The target was Snakin-2, with this sequence: MQVNSNQAASYVPGNNIDCGGACHARCSLSSRPRLCKRACGSCCARCKCVPQGTSGNLDTCPCYATLTTRGGRRKCP

The starting nanobody, numbered sequentially like the target, was: QVQLQESGGGLVQAGGSLRLSCAASGNIYKILLMGWYRQAPGKEREFVAGILLDGSPLYADSVKGRFTISRDNAKNTVYLQMNSLKPEDTAVYYCAVYVLLSPDDEDIYLYWGQGTQVTVSS

Every structure and every effect on binding here came from a computer prediction rather than a laboratory test.

## Mutant 1

What Lys30→Arg, Pro57→Ile and Val99→Ile did, basically, was leave predicted binding about as it was. These positions, one in each binding loop (CDR), made no lasting target contact before or after. The binder's Tyr98 and Leu110 picked up the target's Tyr11, to no clear benefit. The starting nanobody remained the best design so far.

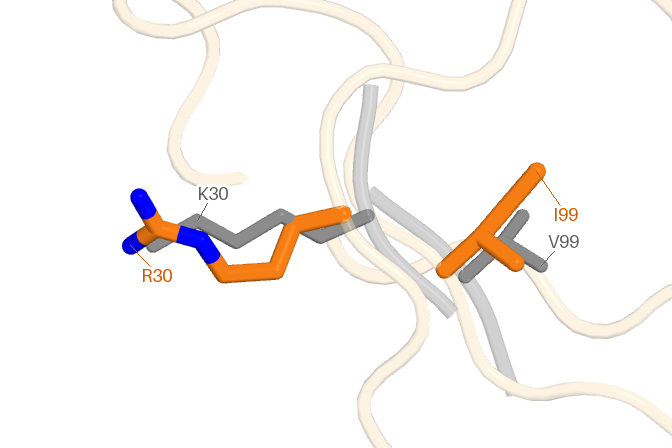
Lys30→Arg and Val99→Ile, with old side chains gray and new ones orange; target residues, otherwise blue, are too distant to appear. Here and below, any dashes link polar atoms that lie close in one sampled model; the text follows the consensus of the predictions, so the two can differ.

## Mutant 2

Our model estimated that Leu33→Arg, Tyr98→Asp, Asp107→Thr and Leu110→Phe greatly diminished binding. Leu33 had rested on the target's Thr66, and Tyr98 on its Pro62, Cys63 and Thr66. Charges probably suited that uncharged helical patch poorly, though the mutant gave no reliable complex to inspect.

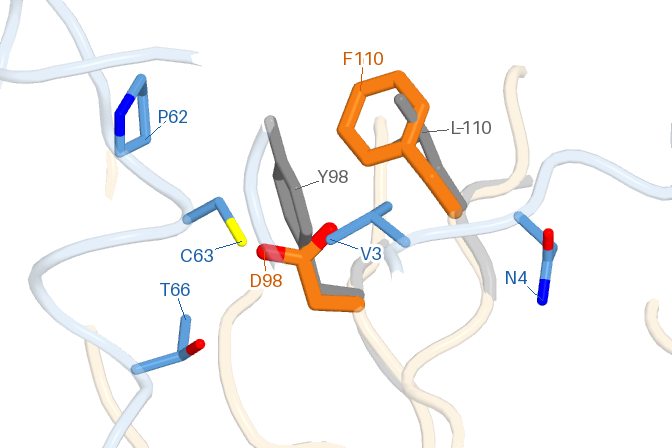
Leu110→Phe and Tyr98→Asp, overlaid on the earlier pose, near target Val3, Asn4, Pro62, Cys63 and Thr66.

## Mutant 3

Judged against the best design so far, the predicted hold of the Leu52→Pro, Tyr59→Ile and Ile108→Ser mutant was far looser. Its placement was uncertain. In CDR2, Leu52 had covered the target's Ala65 and Thr66, while the other two positions only brushed the target. Proline may have cost that packing or distorted the loop.

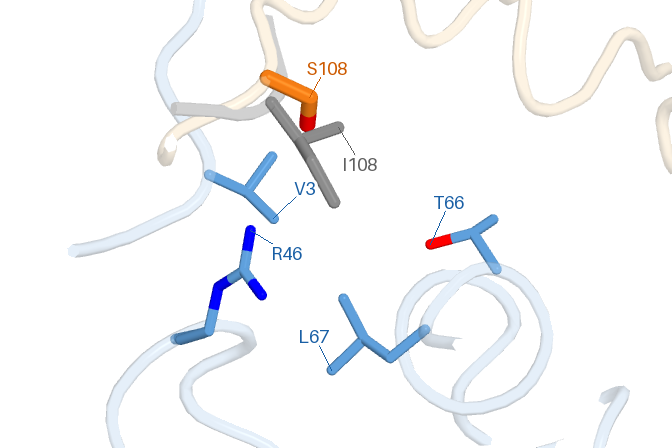
Ile108→Ser, overlaid on the earlier pose, near target Val3, Arg46, Thr66 and Leu67.

## Mutant 4

What Leu32→Ser, Leu52→Asn, Asp107→Tyr and Tyr111→Ala did was sharply reduce predicted binding. Both leucines had leaned on the target's Thr66, and Tyr111 on its Gln7. Giving up so much nonpolar surface at once could explain why no dependable arrangement emerged.

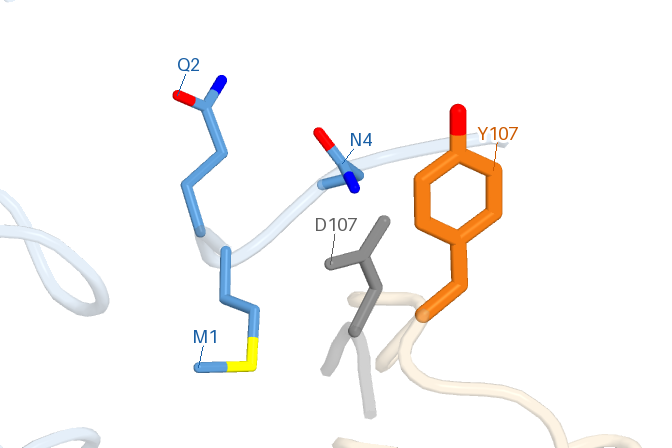
Asp107→Tyr, overlaid on the earlier pose, near target Met1, Gln2 and Asn4.

## Mutant 5

Our model estimated that Glu106→Ala, Tyr109→Phe and Leu110→Lys, all in CDR3, diminished binding. Glu106 had made a backbone hydrogen bond to the target's Arg46, and Tyr109 had lain against its Asn4. The mutant could not be placed reliably, so the cause stayed unclear.

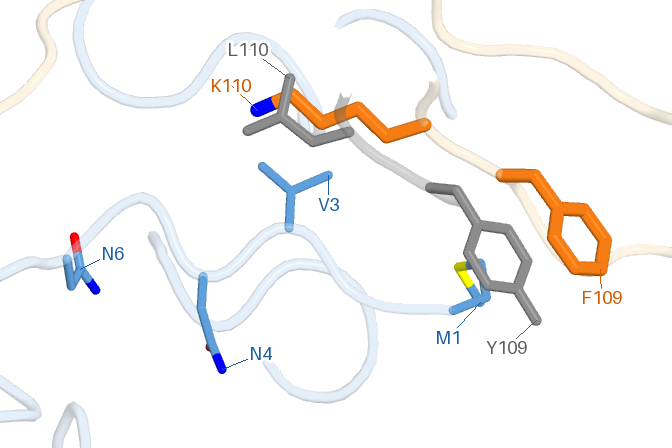
Leu110→Lys and Tyr109→Phe near target Met1, Val3, Asn4 and Asn6.

## Mutant 6

Against the best design so far, the Asp54→Gln, Tyr98→Ile, Glu106→Tyr and Leu110→Arg mutant had a much looser predicted hold. No convincing complex formed. Isoleucine kept position 98 hydrophobic, but perhaps could not span the target's Pro62, Cys63 and Thr66 as the ring had. The other mutations may also have contributed.

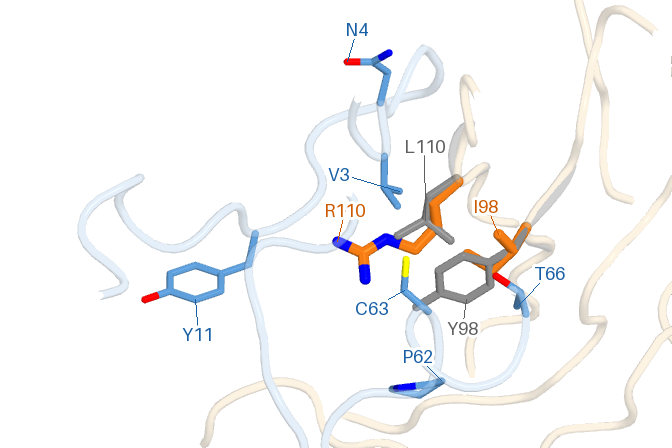
Tyr98→Ile and Leu110→Arg, overlaid on the earlier pose, near target Val3, Asn4, Tyr11, Pro62, Cys63 and Thr66.

## Mutant 7

Basically, Tyr29→Phe, Leu101→Pro and Leu110→Gln reduced predicted binding. Only Leu110 had even grazed the target, near its N-terminus, so the old contacts explained little, and the new ones were uncertain. Proline might have reshaped CDR3.

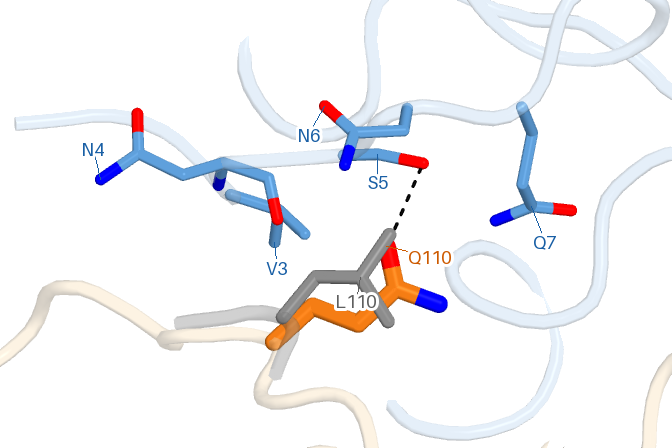
Leu110→Gln beside the target stretch from Val3 to Gln7.

## Mutant 8

The model estimated that Leu32→Tyr and Tyr109→Ser diminished binding severely, and it found no trustworthy fit. A bulky ring may have crowded the target's Thr66, where Leu32 had sat, while serine offered little to replace Tyr109 against the target's Asn4.

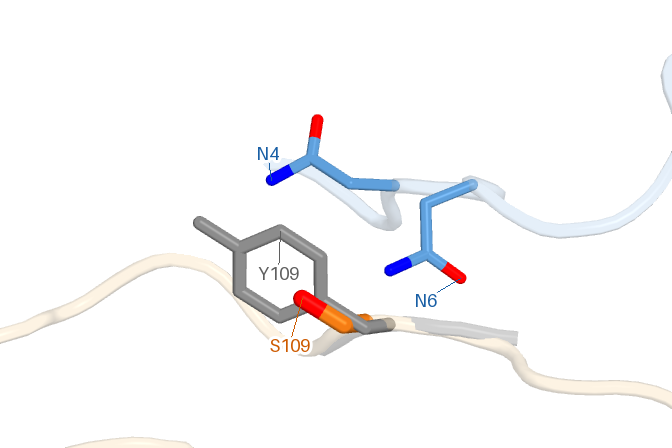
Tyr109→Ser near target Asn4 and Asn6.

## Mutant 9

Compared with the best design so far, still the starting nanobody, the Leu32→Asn, Ser56→Glu and Tyr59→Asn mutant had a firmer predicted hold. Asn32, about leucine's size, stayed against the target's Thr66 and added a hydrogen bond to its backbone. Glu56 formed a salt bridge with the target's Arg74, which serine had hardly reached, and the binder's Asp54 now paired with that arginine too. Position 59 remained marginal.

Nearby, the binder's Leu33 gained the target's Pro62, and Ile108 settled onto Thr66 as Leu52 left it. The new polar links plausibly drove the gain, and all three mutations were carried forward.

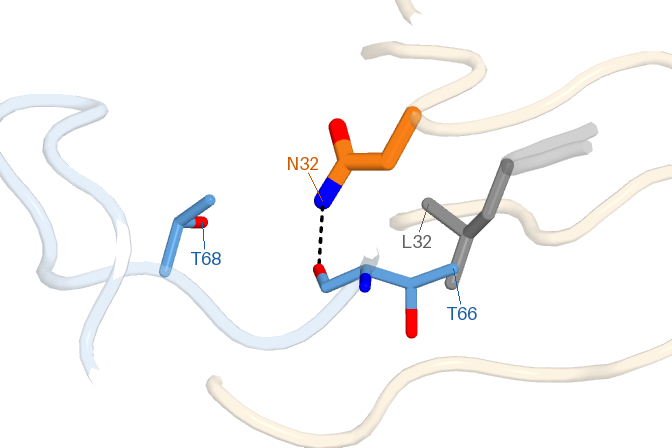
Leu32→Asn beside target Thr66 and Thr68.

## Mutant 10

What Asn32→Tyr, Asp54→Glu, Tyr98→Trp and Leu110→Arg did was cut predicted binding sharply, leaving the complex unresolved. Tyrosine replaced the amide that had bonded to the target's Thr66, and tryptophan added bulk by its Cys63 and Thr66. Crowding seemed a likely cause. Glu54 kept the charge facing the target's Arg74 but changed its reach.

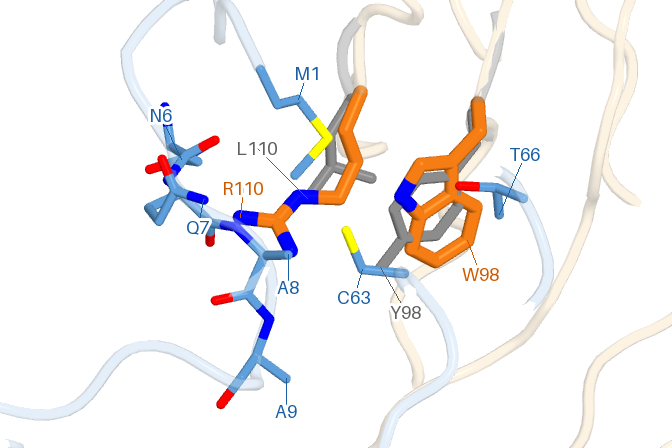
Tyr98→Trp and Leu110→Arg, overlaid on the earlier pose, near target Asn6, Gln7, Cys63 and Thr66.

## Mutant 11

Our model estimated that Asn32→Leu, Glu56→Ser, Asn59→Tyr and Leu100→Ser diminished binding. The first three restored starting residues. Leucine still touched the target's Thr66 but could not make the hydrogen bond, and the binder shifted, losing its salt bridges to Arg74. That supported the value of those links, although Ser100 also gave up a faint contact with the target's Thr68.

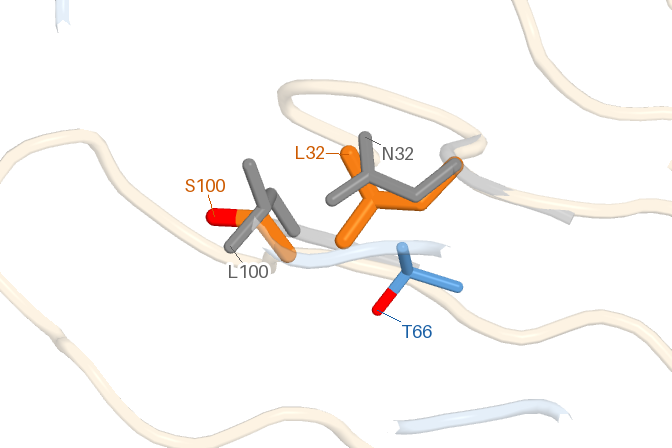
Asn32→Leu and Leu100→Ser, with the old binder overlaid on the new pose, and target Thr66.

## Mutant 12

Judged against the best design so far, the Leu33→Pro, Asn59→Asp, Tyr98→His and Leu100→Phe mutant's predicted hold was far looser. Its position was indeterminate. Proline and histidine probably covered the target's Pro62, Cys63 and Thr66 less well, and the binder's new aspartate may have repelled the target's own Asp59.

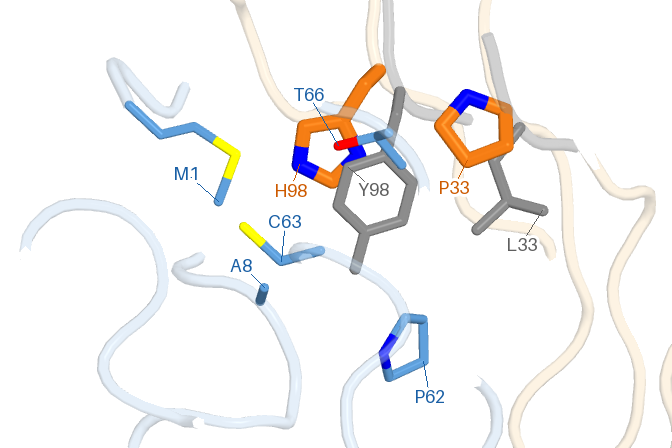
Tyr98→His and Leu33→Pro, overlaid on the earlier pose, near target Pro62, Cys63 and Thr66.

## Mutant 13

What Glu106→Gln and Tyr109→Asn did, basically, was boost predicted binding. Position 106 traded its backbone hydrogen bond with the target's Arg46 for packing against Arg70, in a target loop. Position 109 had no stable contact with either side chain. Reaching that loop may have helped, though the mutations were not tested separately. Both were kept.

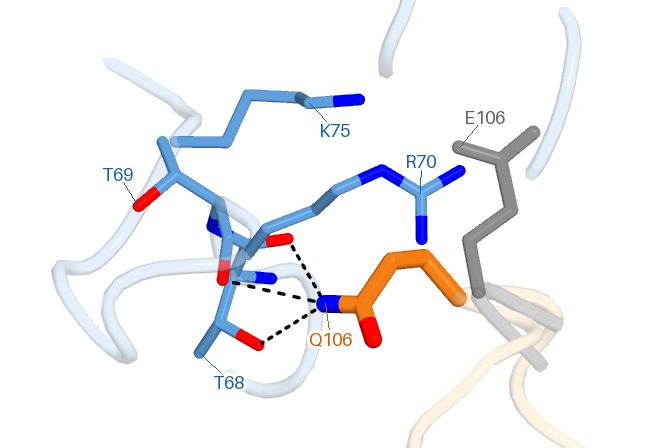
Glu106→Gln near target Thr68, Thr69, Arg70 and Lys75.

## Mutant 14

Our model estimated that Asp54→Leu, Asp104→Ser and Ile108→Val greatly diminished binding. Leucine could not keep the salt bridge to the target's Arg74 and merely skimmed Gly72. Ser104 lost a light touch on the target's Arg70, and as the binder moved, Val108 held Thr66 but not Leu67. Removing acids beside a positively charged loop was the likeliest problem.

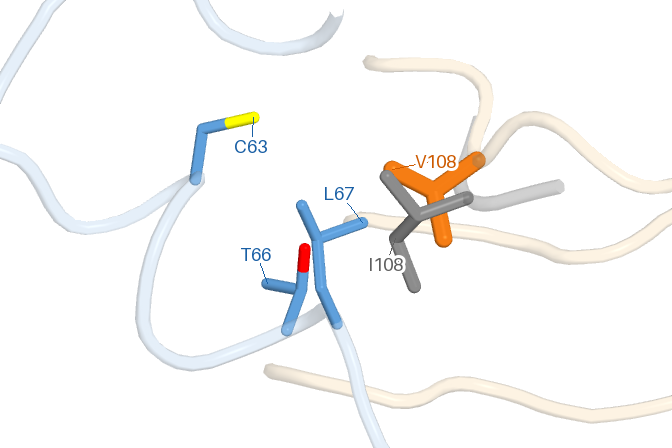
Ile108→Val near target Cys63, Thr66 and Leu67.

## Mutant 15

Relative to the best design so far, the Lys30→Thr, Leu100→Arg, Gln106→Glu and Ile108→Val mutant had a firmer predicted hold. Where leucine had only brushed the target's Thr68, the long Arg100 lay along its Arg70 and hydrogen-bonded to that residue's backbone. The restored Glu106 bonded to the same backbone, pressed against Thr69 and Arg70, and made a salt bridge with the target's Lys75, which neutral glutamine could not.

Val108 kept both Thr66 and Leu67 of the target this time, so valine could evidently serve there. Thr30 stayed clear of the interface. The closer grip on the loop probably explained the gain, and all four mutations were carried forward.

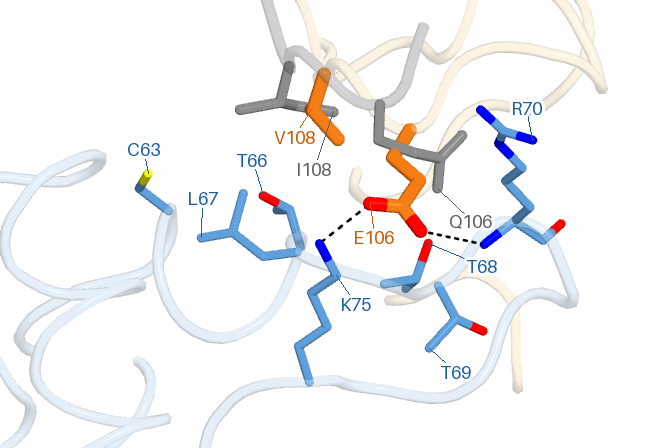
Gln106→Glu and Ile108→Val near target Thr66, Leu67, Thr69, Arg70 and Lys75.

## Mutant 16

What Leu58→Pro and Asp104→Phe did was reduce predicted binding drastically, with no credible complex. The binder's Leu58 had nestled against the target's Leu58, and Asp104 had by now made a backbone hydrogen bond with the target's Arg70. A rigid proline or a large ring could have upset either contact.

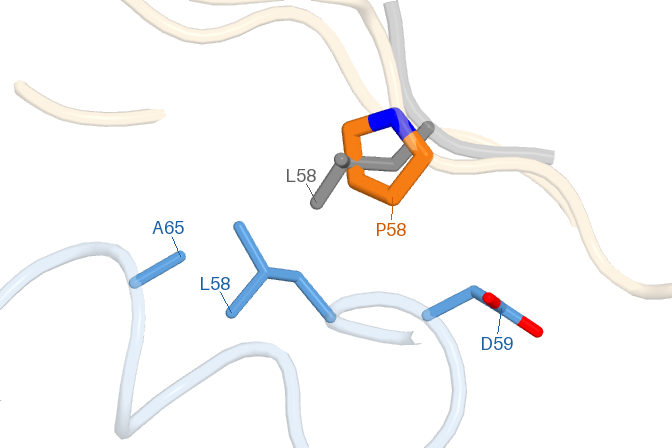
Leu58→Pro, overlaid on the earlier pose, near target Leu58, Asp59 and Ala65.

## Mutant 17

The model estimated that Leu52→Met, Arg100→Ala and Asp104→His diminished binding substantially. Met52 kept the target's Ala65 and reached Arg74, and His104 still hydrogen-bonded to Arg70. But Ala100 lost hold of Arg70, the binder shifted, Glu106 no longer packed against the loop, and Leu33 left the target's Pro62. Arg100 may have been bracing its neighbors.

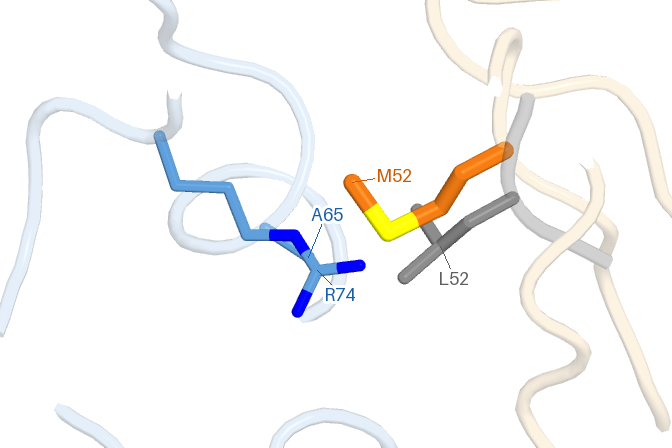
Leu52→Met near target Ala65 and Arg74.

## Mutant 18

Judged against the best design so far, the Leu33→Phe and Arg100→Lys mutant's predicted hold was much looser. Phe33 retained the target's Pro62 and Thr66, but Lys100 bonded to Thr68 instead of Arg70. The binder's Asp104 lost its bond to Arg70 and Glu106 its packing on the loop, while Leu110 gained the target's Ala8. Positive charge alone seemed not to replace arginine's flat, hydrogen-bonding tip, although Phe33 could share the blame.

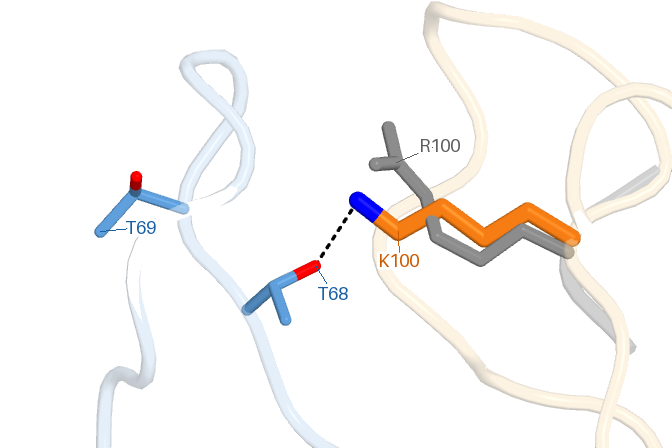
Arg100→Lys, with the old binder overlaid on the new pose, near target Thr68 and Thr69.

## Mutant 19

Basically, Asn32→Leu and Leu33→Phe reduced predicted binding steeply and left the docking uncertain. Leucine removed the amide that had bonded to the target's Thr66 backbone, while phenylalanine added bulk by its Pro62 and Thr66. Either could have hurt.

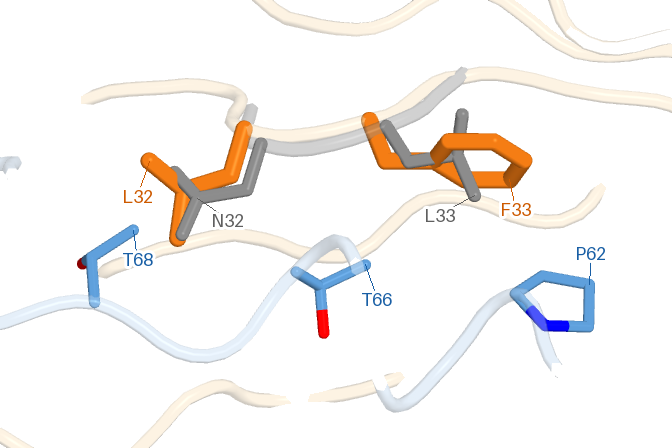
Leu33→Phe and Asn32→Leu, overlaid on the earlier pose, near target Pro62, Thr66 and Thr68.

## What the predictions favored

The overall best was mutant 15, with a confidently modelled interface and far better predicted binding than the start. Its sequence was: QVQLQESGGGLVQAGGSLRLSCAASGNIYTINLMGWYRQAPGKEREFVAGILLDGEPLNADSVKGRFTISRDNAKNTVYLQMNSLKPEDTAVYYCAVYVRLSPDDEDVNLYWGQGTQVTVSS

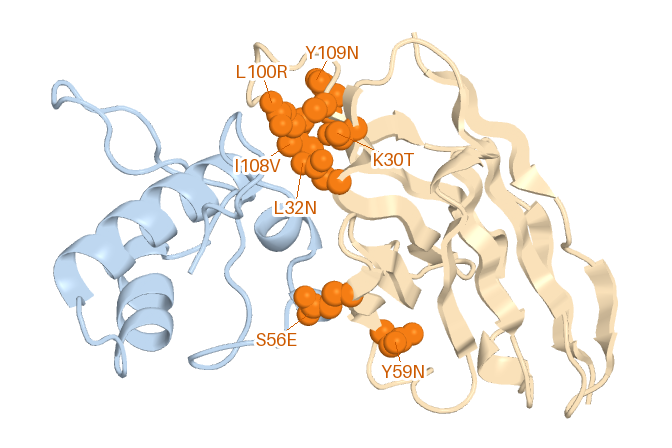
The final complex, with the target pale blue, the binder pale orange and side chains that differ from the start as orange spheres.

The predictions favored snug, mostly nonpolar cover for the target's helical patch from Leu58 to Thr66 and the adjoining Leu67. The binder supplied it through Leu33, Phe47, Leu52, Leu58, Tyr98 and Val108, with the small amide of Asn32 bonding to the Thr66 backbone.

For the target's basic residues, they favored acids: Asp54 and Glu56 for Arg74, Glu106 for Lys75, and Asp107 for Arg46. The binder's Arg100, Asp104 and Glu106 also held the target's Arg70 through hydrogen bonds involving backbone atoms.

Since mutations always came in groups, the warnings were inferences. The predictions argued against aromatic bulk at binder positions 32 and 33, prolines at contact sites, and replacing Tyr98, Arg100 or the acids facing Arg74. More negative charge near the target's Asp59 also looked unpromising, as the binder's Asp61 already sat close to it.